Scientist: An arginine stands out among the small and hydrophobic residues of this site, on a polymer-forming cytoskeletal protein from an uncultured spirochete.

The target sequence is: MKVLSFEPPEPFATQIGQSVILNGKLRSNLPLSLRCTLRGSIEGTFVRIERSAHIEANSCTVQNAVIAGCFTGRIKAVDSLVFLPSSHISADIYTARLQIIEGATFEGGIEMPGFSATDDVTGTSH

The starting minibinder, 65 residues long, is: GPKYKKEELSVVRKGDIHIIHYYPEDEKGKFLEVEAIIPAIDDKKELKRTTEKLLSGIKPLFPQN

Backbone model:
């Protein structure tokens, strides 16, 4: 395997190029590579937000996302979310698995399902 | 490689909304839907030309087997 550990194995098949300025909504079950400027919402399965992309999404719901560009708003990546070193993210996020690679800029709230807040302050004495 | 069908729905009003669906001809269930707000243009041929230019960077490519 030649894929980096934080990148999804499937290559980006559908590209939305840098010349695209979209006010509206993207919906797809195709792997998406976004180089565009988008203001609106995204519904998909796998989305890579490329370095040149500027995404302002009040709702971005996907299974998996990899962010190398600029993202503002809210993102729900049900399975996994990866912030690459070039990324600039100002968003509330919800994801089962989060990887923030050194160099990424992130501000916002993080929610991860299945985490228990129950503390066990004495569990190490045995 | 797979070919695509494109369906376009236009509402000709201020802030026209275009919905463009890309479907591969040989794989059911795959799609790309783009809902875009395009500047209002009354002439249908000019609207189509403007829409194609604005969205020309969208290249639906489906993974090969």

How do they meet?

Colleague: The binder's third strand pairs with the target's backbone from N23 to N29, passing that arginine, R27. Binder residues 57 to 63 run along target A13 to G17. Every structure and outcome here is a plausible computed estimate, not a measurement.

Scientist: Binder E35 pairs backbones with target K25 and rests against it. How does E35H compare with the starting design in affinity?

Colleague: It is predicted to match it closely. Histidine keeps both contacts, so the negative charge seems dispensable. We keep E35.

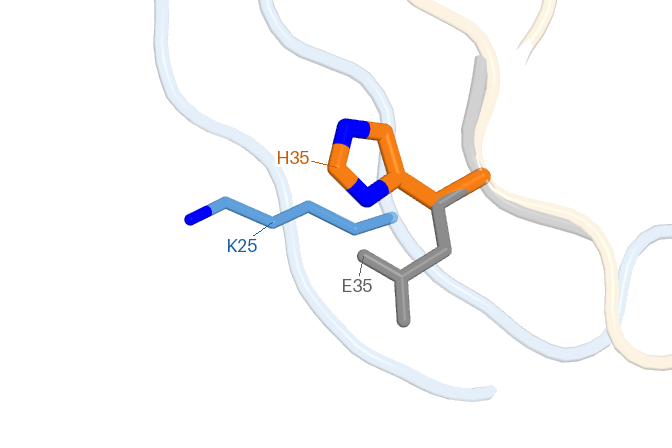
E35H beside target K25, with the old side chain gray, the new one orange and target residues blue. Throughout, dashed lines are the polar contacts of just the one model drawn; the text counts only contacts that most of the models share.

Scientist: Binder E8, on the first strand, has no steady target contact. Which direction does binding move with E8K?

Colleague: Sharply upward, in the prediction. Lysine makes no steady contact either, though binder L32 gains packing on target T14 and binder E35 loses its packing on K25. That hardly explains the gain; the charge reversal may act through the binder's own fold. This becomes the current lead.

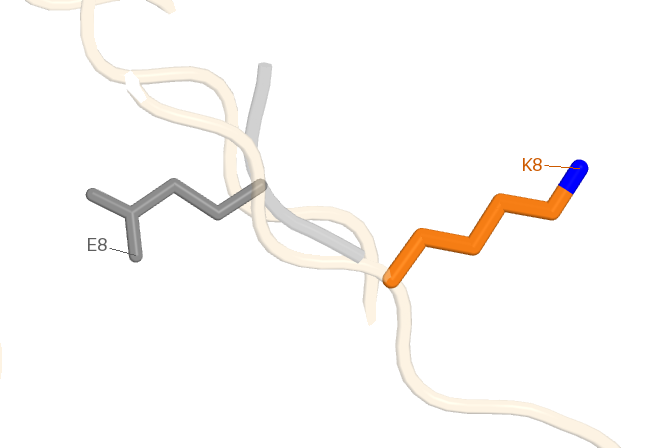
E8K, with the old binder laid onto the new pose and no target residue close enough to draw.

Scientist: So binder L32 now lies against target T14. Does L32H hold on more tightly?

Colleague: Seemingly not; its predicted grip loosens greatly, and no reliable pose emerges. A polar ring may be a poor substitute for leucine's hydrophobic packing.

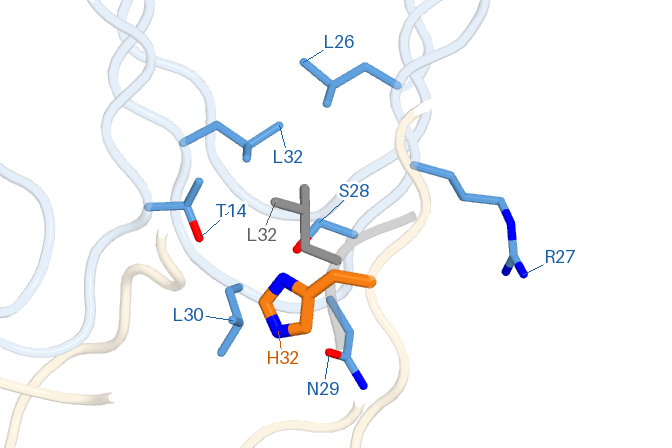
L32H laid onto the earlier design's pose, near target T14, L26 to L30 and L32.

Scientist: Binder A36, on the third strand, only grazes target L22 and N23. How does A36K compare with the current lead?

Colleague: It is predicted to fall far short. Lysine hydrogen-bonds to the backbone of target I21 and packs on L22, but placing a long, charged side chain beside hydrophobic residues probably costs more than those contacts return.

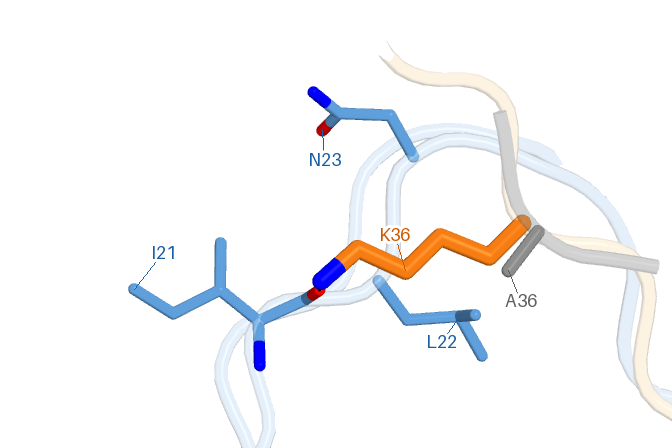
A36K beside target I21, L22 and N23.

Scientist: Binder F31 lies against target R27, S28 and N29, with backbone hydrogen bonds to the latter two. Which way does binding move with F31S?

Colleague: Steeply downward, as modelled, with no dependable pose. Serine has the same backbone, so the loss of the ring's broad packing surface is the likely cause.

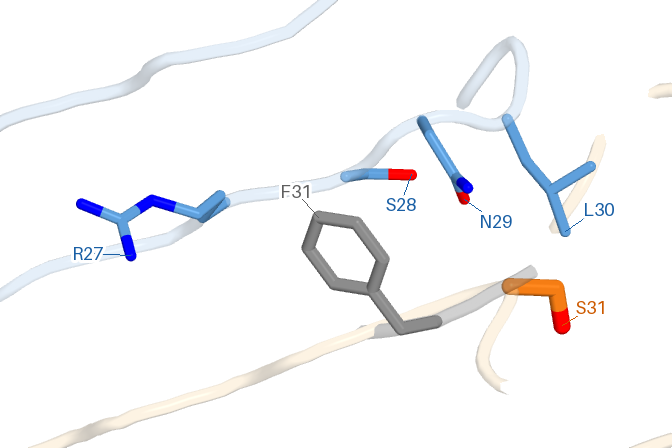
F31S beside target R27, S28, N29 and L30.

Scientist: Binder E33 pairs backbones with target R27, packs against it and forms a salt bridge. Does E33D grip more tightly?

Colleague: No, its computed grip is much weaker. The pose shifts: D33 moves to target S28 and L30, binder E35 takes over R27, and binder G29, K30 and F31 lose contacts. Aspartate keeps the charge but may be too short to lie along the arginine, letting the strand slip.

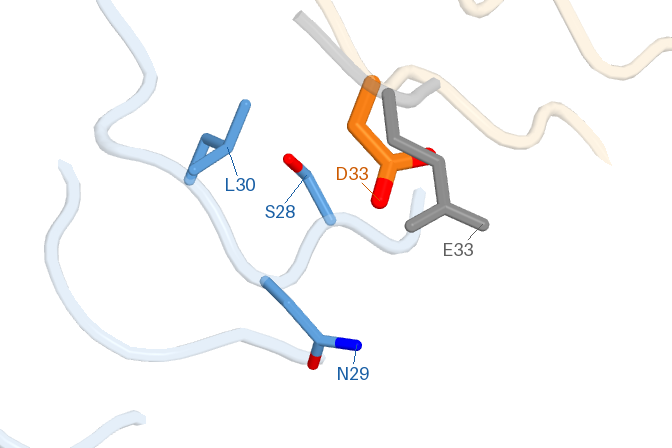
E33D near target S28, N29 and L30, with the old binder laid onto the new pose.

Scientist: Back to binder F31, against target R27 to N29. How does F31N compare?

Colleague: It falls far below the current lead in predicted affinity, without a convincing pose. Asparagine is bigger than serine, but its polar amide apparently cannot replace the ring either.

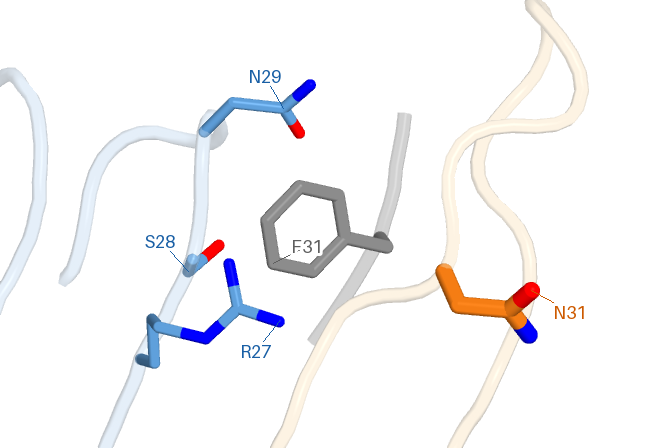
F31N laid onto the earlier design's pose, near target R27, S28 and N29.

Scientist: Binder G57, in the helix, shares a backbone hydrogen bond with target G17. Where does G57Y take binding?

Colleague: Downward, by the prediction. Tyrosine reaches target V20 and C36, but the pose shifts and the G17 bond disappears, as does binder I58's packing on target I16. Glycine probably allows a close backbone approach that a bulky ring prevents.

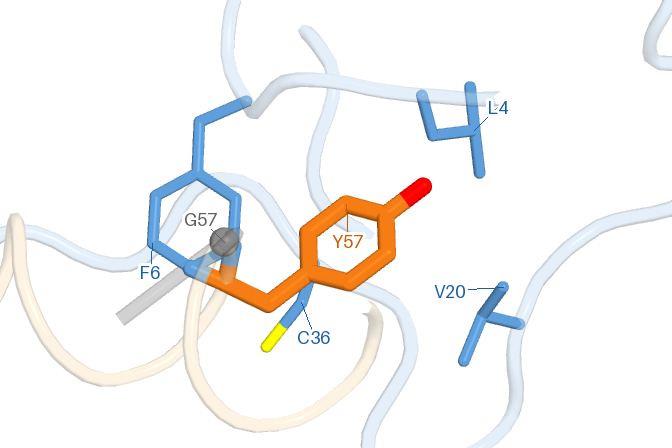
G57Y near target L4, F6, V20 and C36, with the old binder laid onto the new pose.

Scientist: Take binder E33 again, the partner of target R27. Does E33T hold on more tightly?

Colleague: Its hold is expected to be far looser, and no trustworthy pose appears. Threonine generally suits strands, but like aspartate it may lack the reach to pack along R27.

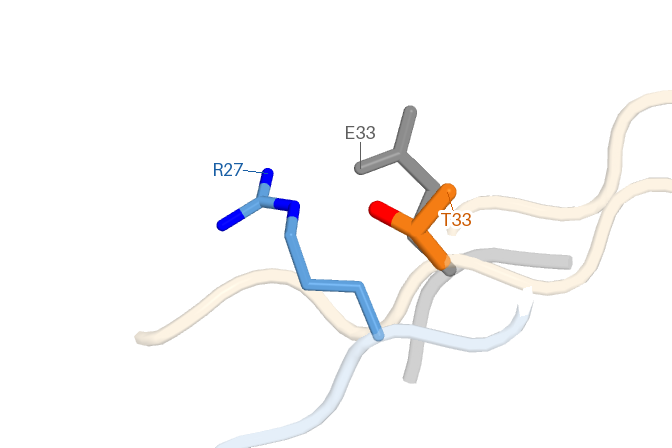
E33T laid onto the earlier design's pose, beside target R27.

Scientist: Binder D16 sits in a loop, with no lasting target contact. How does D16Y compare?

Colleague: It is predicted to bind far less well, with no settled pose. Interface contacts don't explain this. Aspartate often stabilizes turns, so the binder's own shape may suffer.

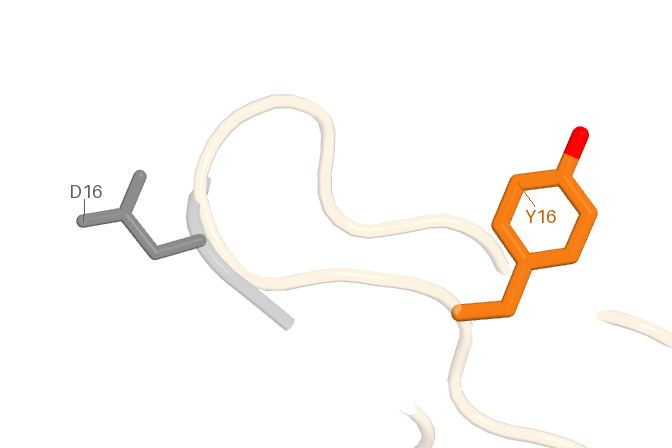
D16Y laid onto the earlier design's pose, with no target residue close enough to draw.

Scientist: What about F31H, replacing the binder ring that covers target R27 to N29? Which way does binding go?

Colleague: Far downward, as computed. Histidine keeps backbone bonds to S28 and N29 but packs on target L30 instead, while binder G29 and K30 lose their contacts. With serine and asparagine, this suggests the position needs a large nonpolar surface, and a polar ring won't do.

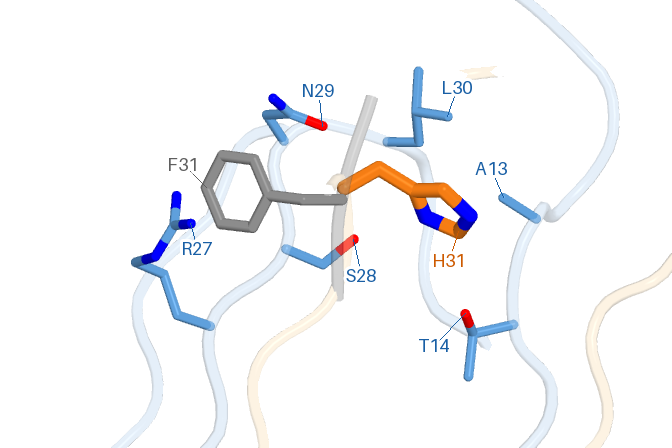
F31H near target A13, T14 and R27 to L30.

Scientist: Binder L54, in the helix, just brushes target V20 and I21. Does L54R tighten the grip?

Colleague: Seemingly not; the predicted grip stays similar. Arginine also just brushes them, while binder I58 picks up target V20. Its flexible chain may leave the charge in solvent. The current lead stands.

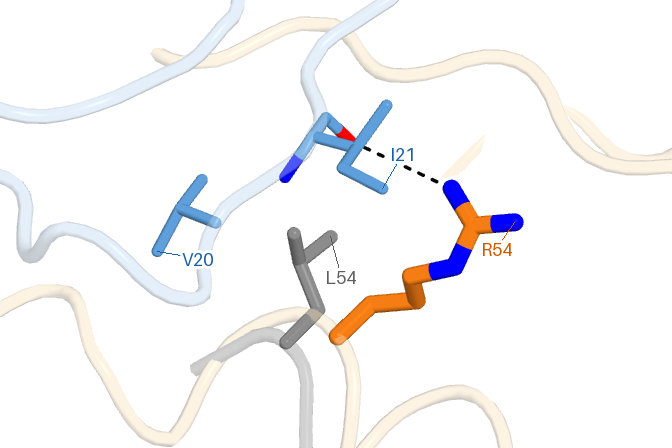
L54R beside target V20 and I21.

Scientist: And L54F, at that same light contact with target V20 and I21? How does it compare?

Colleague: It is predicted to outperform the current lead. Phenylalanine packs on target V20 and L22, and binder A36 now settles against L22 too. The broad ring probably fills hydrophobic space that leucine and arginine leave open. The current lead is now E8K/L54F.

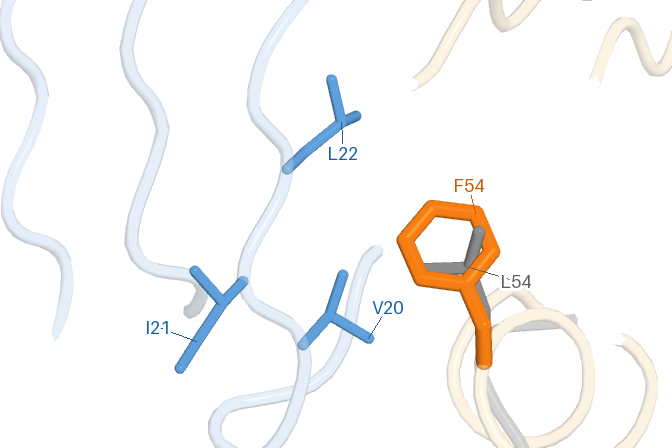
L54F beside target V20, I21 and L22.

Scientist: On that background, binder E33 still engages target R27. Which direction does binding move with E33D?

Colleague: Sharply downward again in the prediction. D33 shifts toward target S28 and L30, and binder E35 inherits R27. The added helix packing apparently cannot stop the strand slipping.

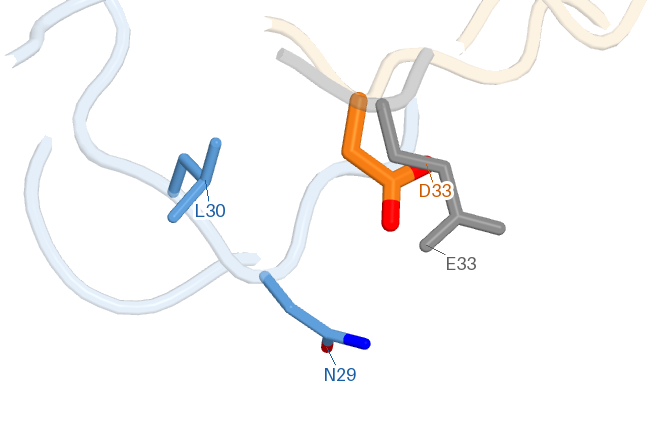
E33D near target N29 and L30, with the old binder laid onto the new pose.

Scientist: Binder P60, in the loop after the helix, makes only glancing contact with target A13 and T14. Does P60V hold on more tightly?

Colleague: Seemingly yes, as modelled. Valine only skims target T14 and L30, and binder L32 loses its T14 packing, so contacts don't account for the gain. Removing proline's backbone constraint may help this stretch lie along the target. The mutation joins the current lead.

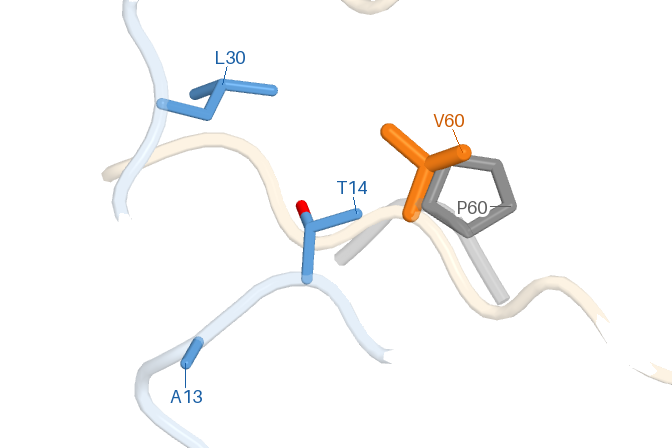
P60V near target A13, T14 and L30.

Scientist: How does E33F compare, given binder E33's backbone pairing, packing and salt bridge with target R27?

Colleague: Its predicted affinity is about the same. Phenylalanine loses the salt bridge but keeps the pairing and packing, and aromatic rings often stack well on arginine. Set beside aspartate and threonine, this suggests reach matters more than charge. We keep E33.

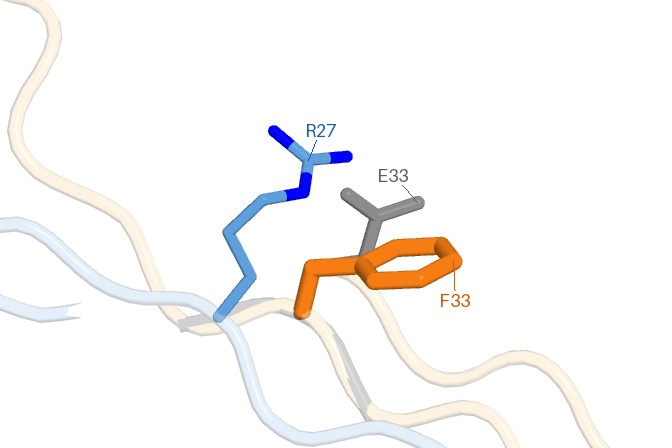
E33F beside target R27.

Scientist: Binder V34, on the third strand, rests on target L22. Which way does V34L move binding?

Colleague: Nowhere; the prediction stays flat. Leucine packs on L22 too, so the extra carbon seems to add little. V34 stays.

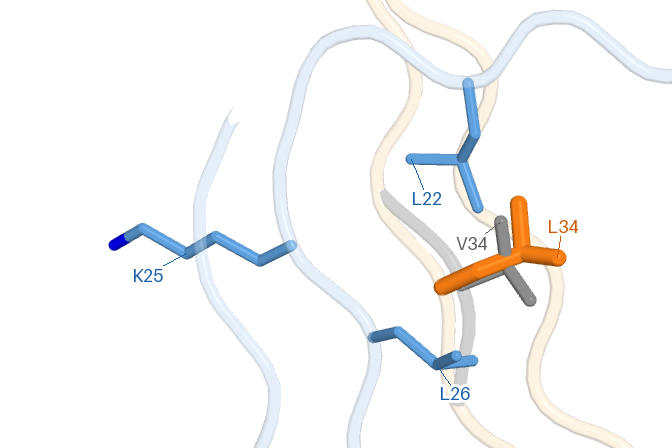
V34L near target L22, K25 and L26.

Scientist: Which design comes out best overall?

Colleague: E8K/L54F/P60V, with a confidently modelled interface and far better predicted binding than the start.

Its sequence is: GPKYKKEKLSVVRKGDIHIIHYYPEDEKGKFLEVEAIIPAIDDKKELKRTTEKFLSGIKVLFPQN

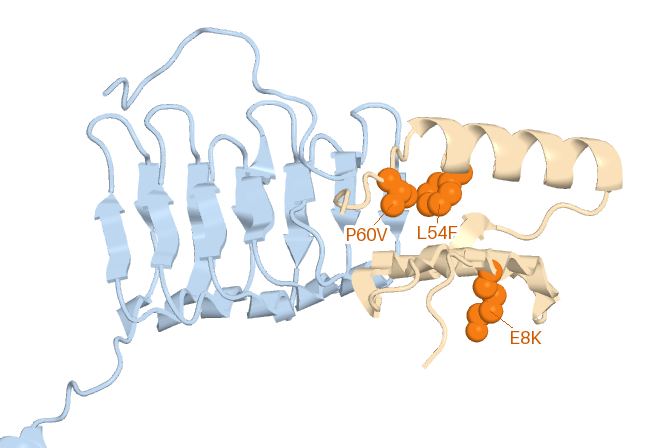
The whole final complex, target pale blue and binder pale orange, with side chains that differ from the start as orange spheres.

Scientist: So what does this target want from a binder?

Colleague: The predictions favor a strand held in register, with binder positions 31, 33, 35 and 37 pairing with target N29, R27, K25 and N23. They favor phenylalanine at 31, leucine over histidine at 32, and a side chain at 33 that can lie along R27, either glutamate or phenylalanine. Around target V20 and L22, they favor hydrophobic packing: valine or leucine at 34, alanine at 36 and phenylalanine at 54. Glycine at 57 keeps the backbone bond to target G17, and valine is preferred to proline at 60.

Away from the interface, they favor lysine at 8 and aspartate at 16, for reasons the contacts leave open. They argue against polar replacements at 31, short side chains at 33, lysine at 36 and a bulky ring at 57.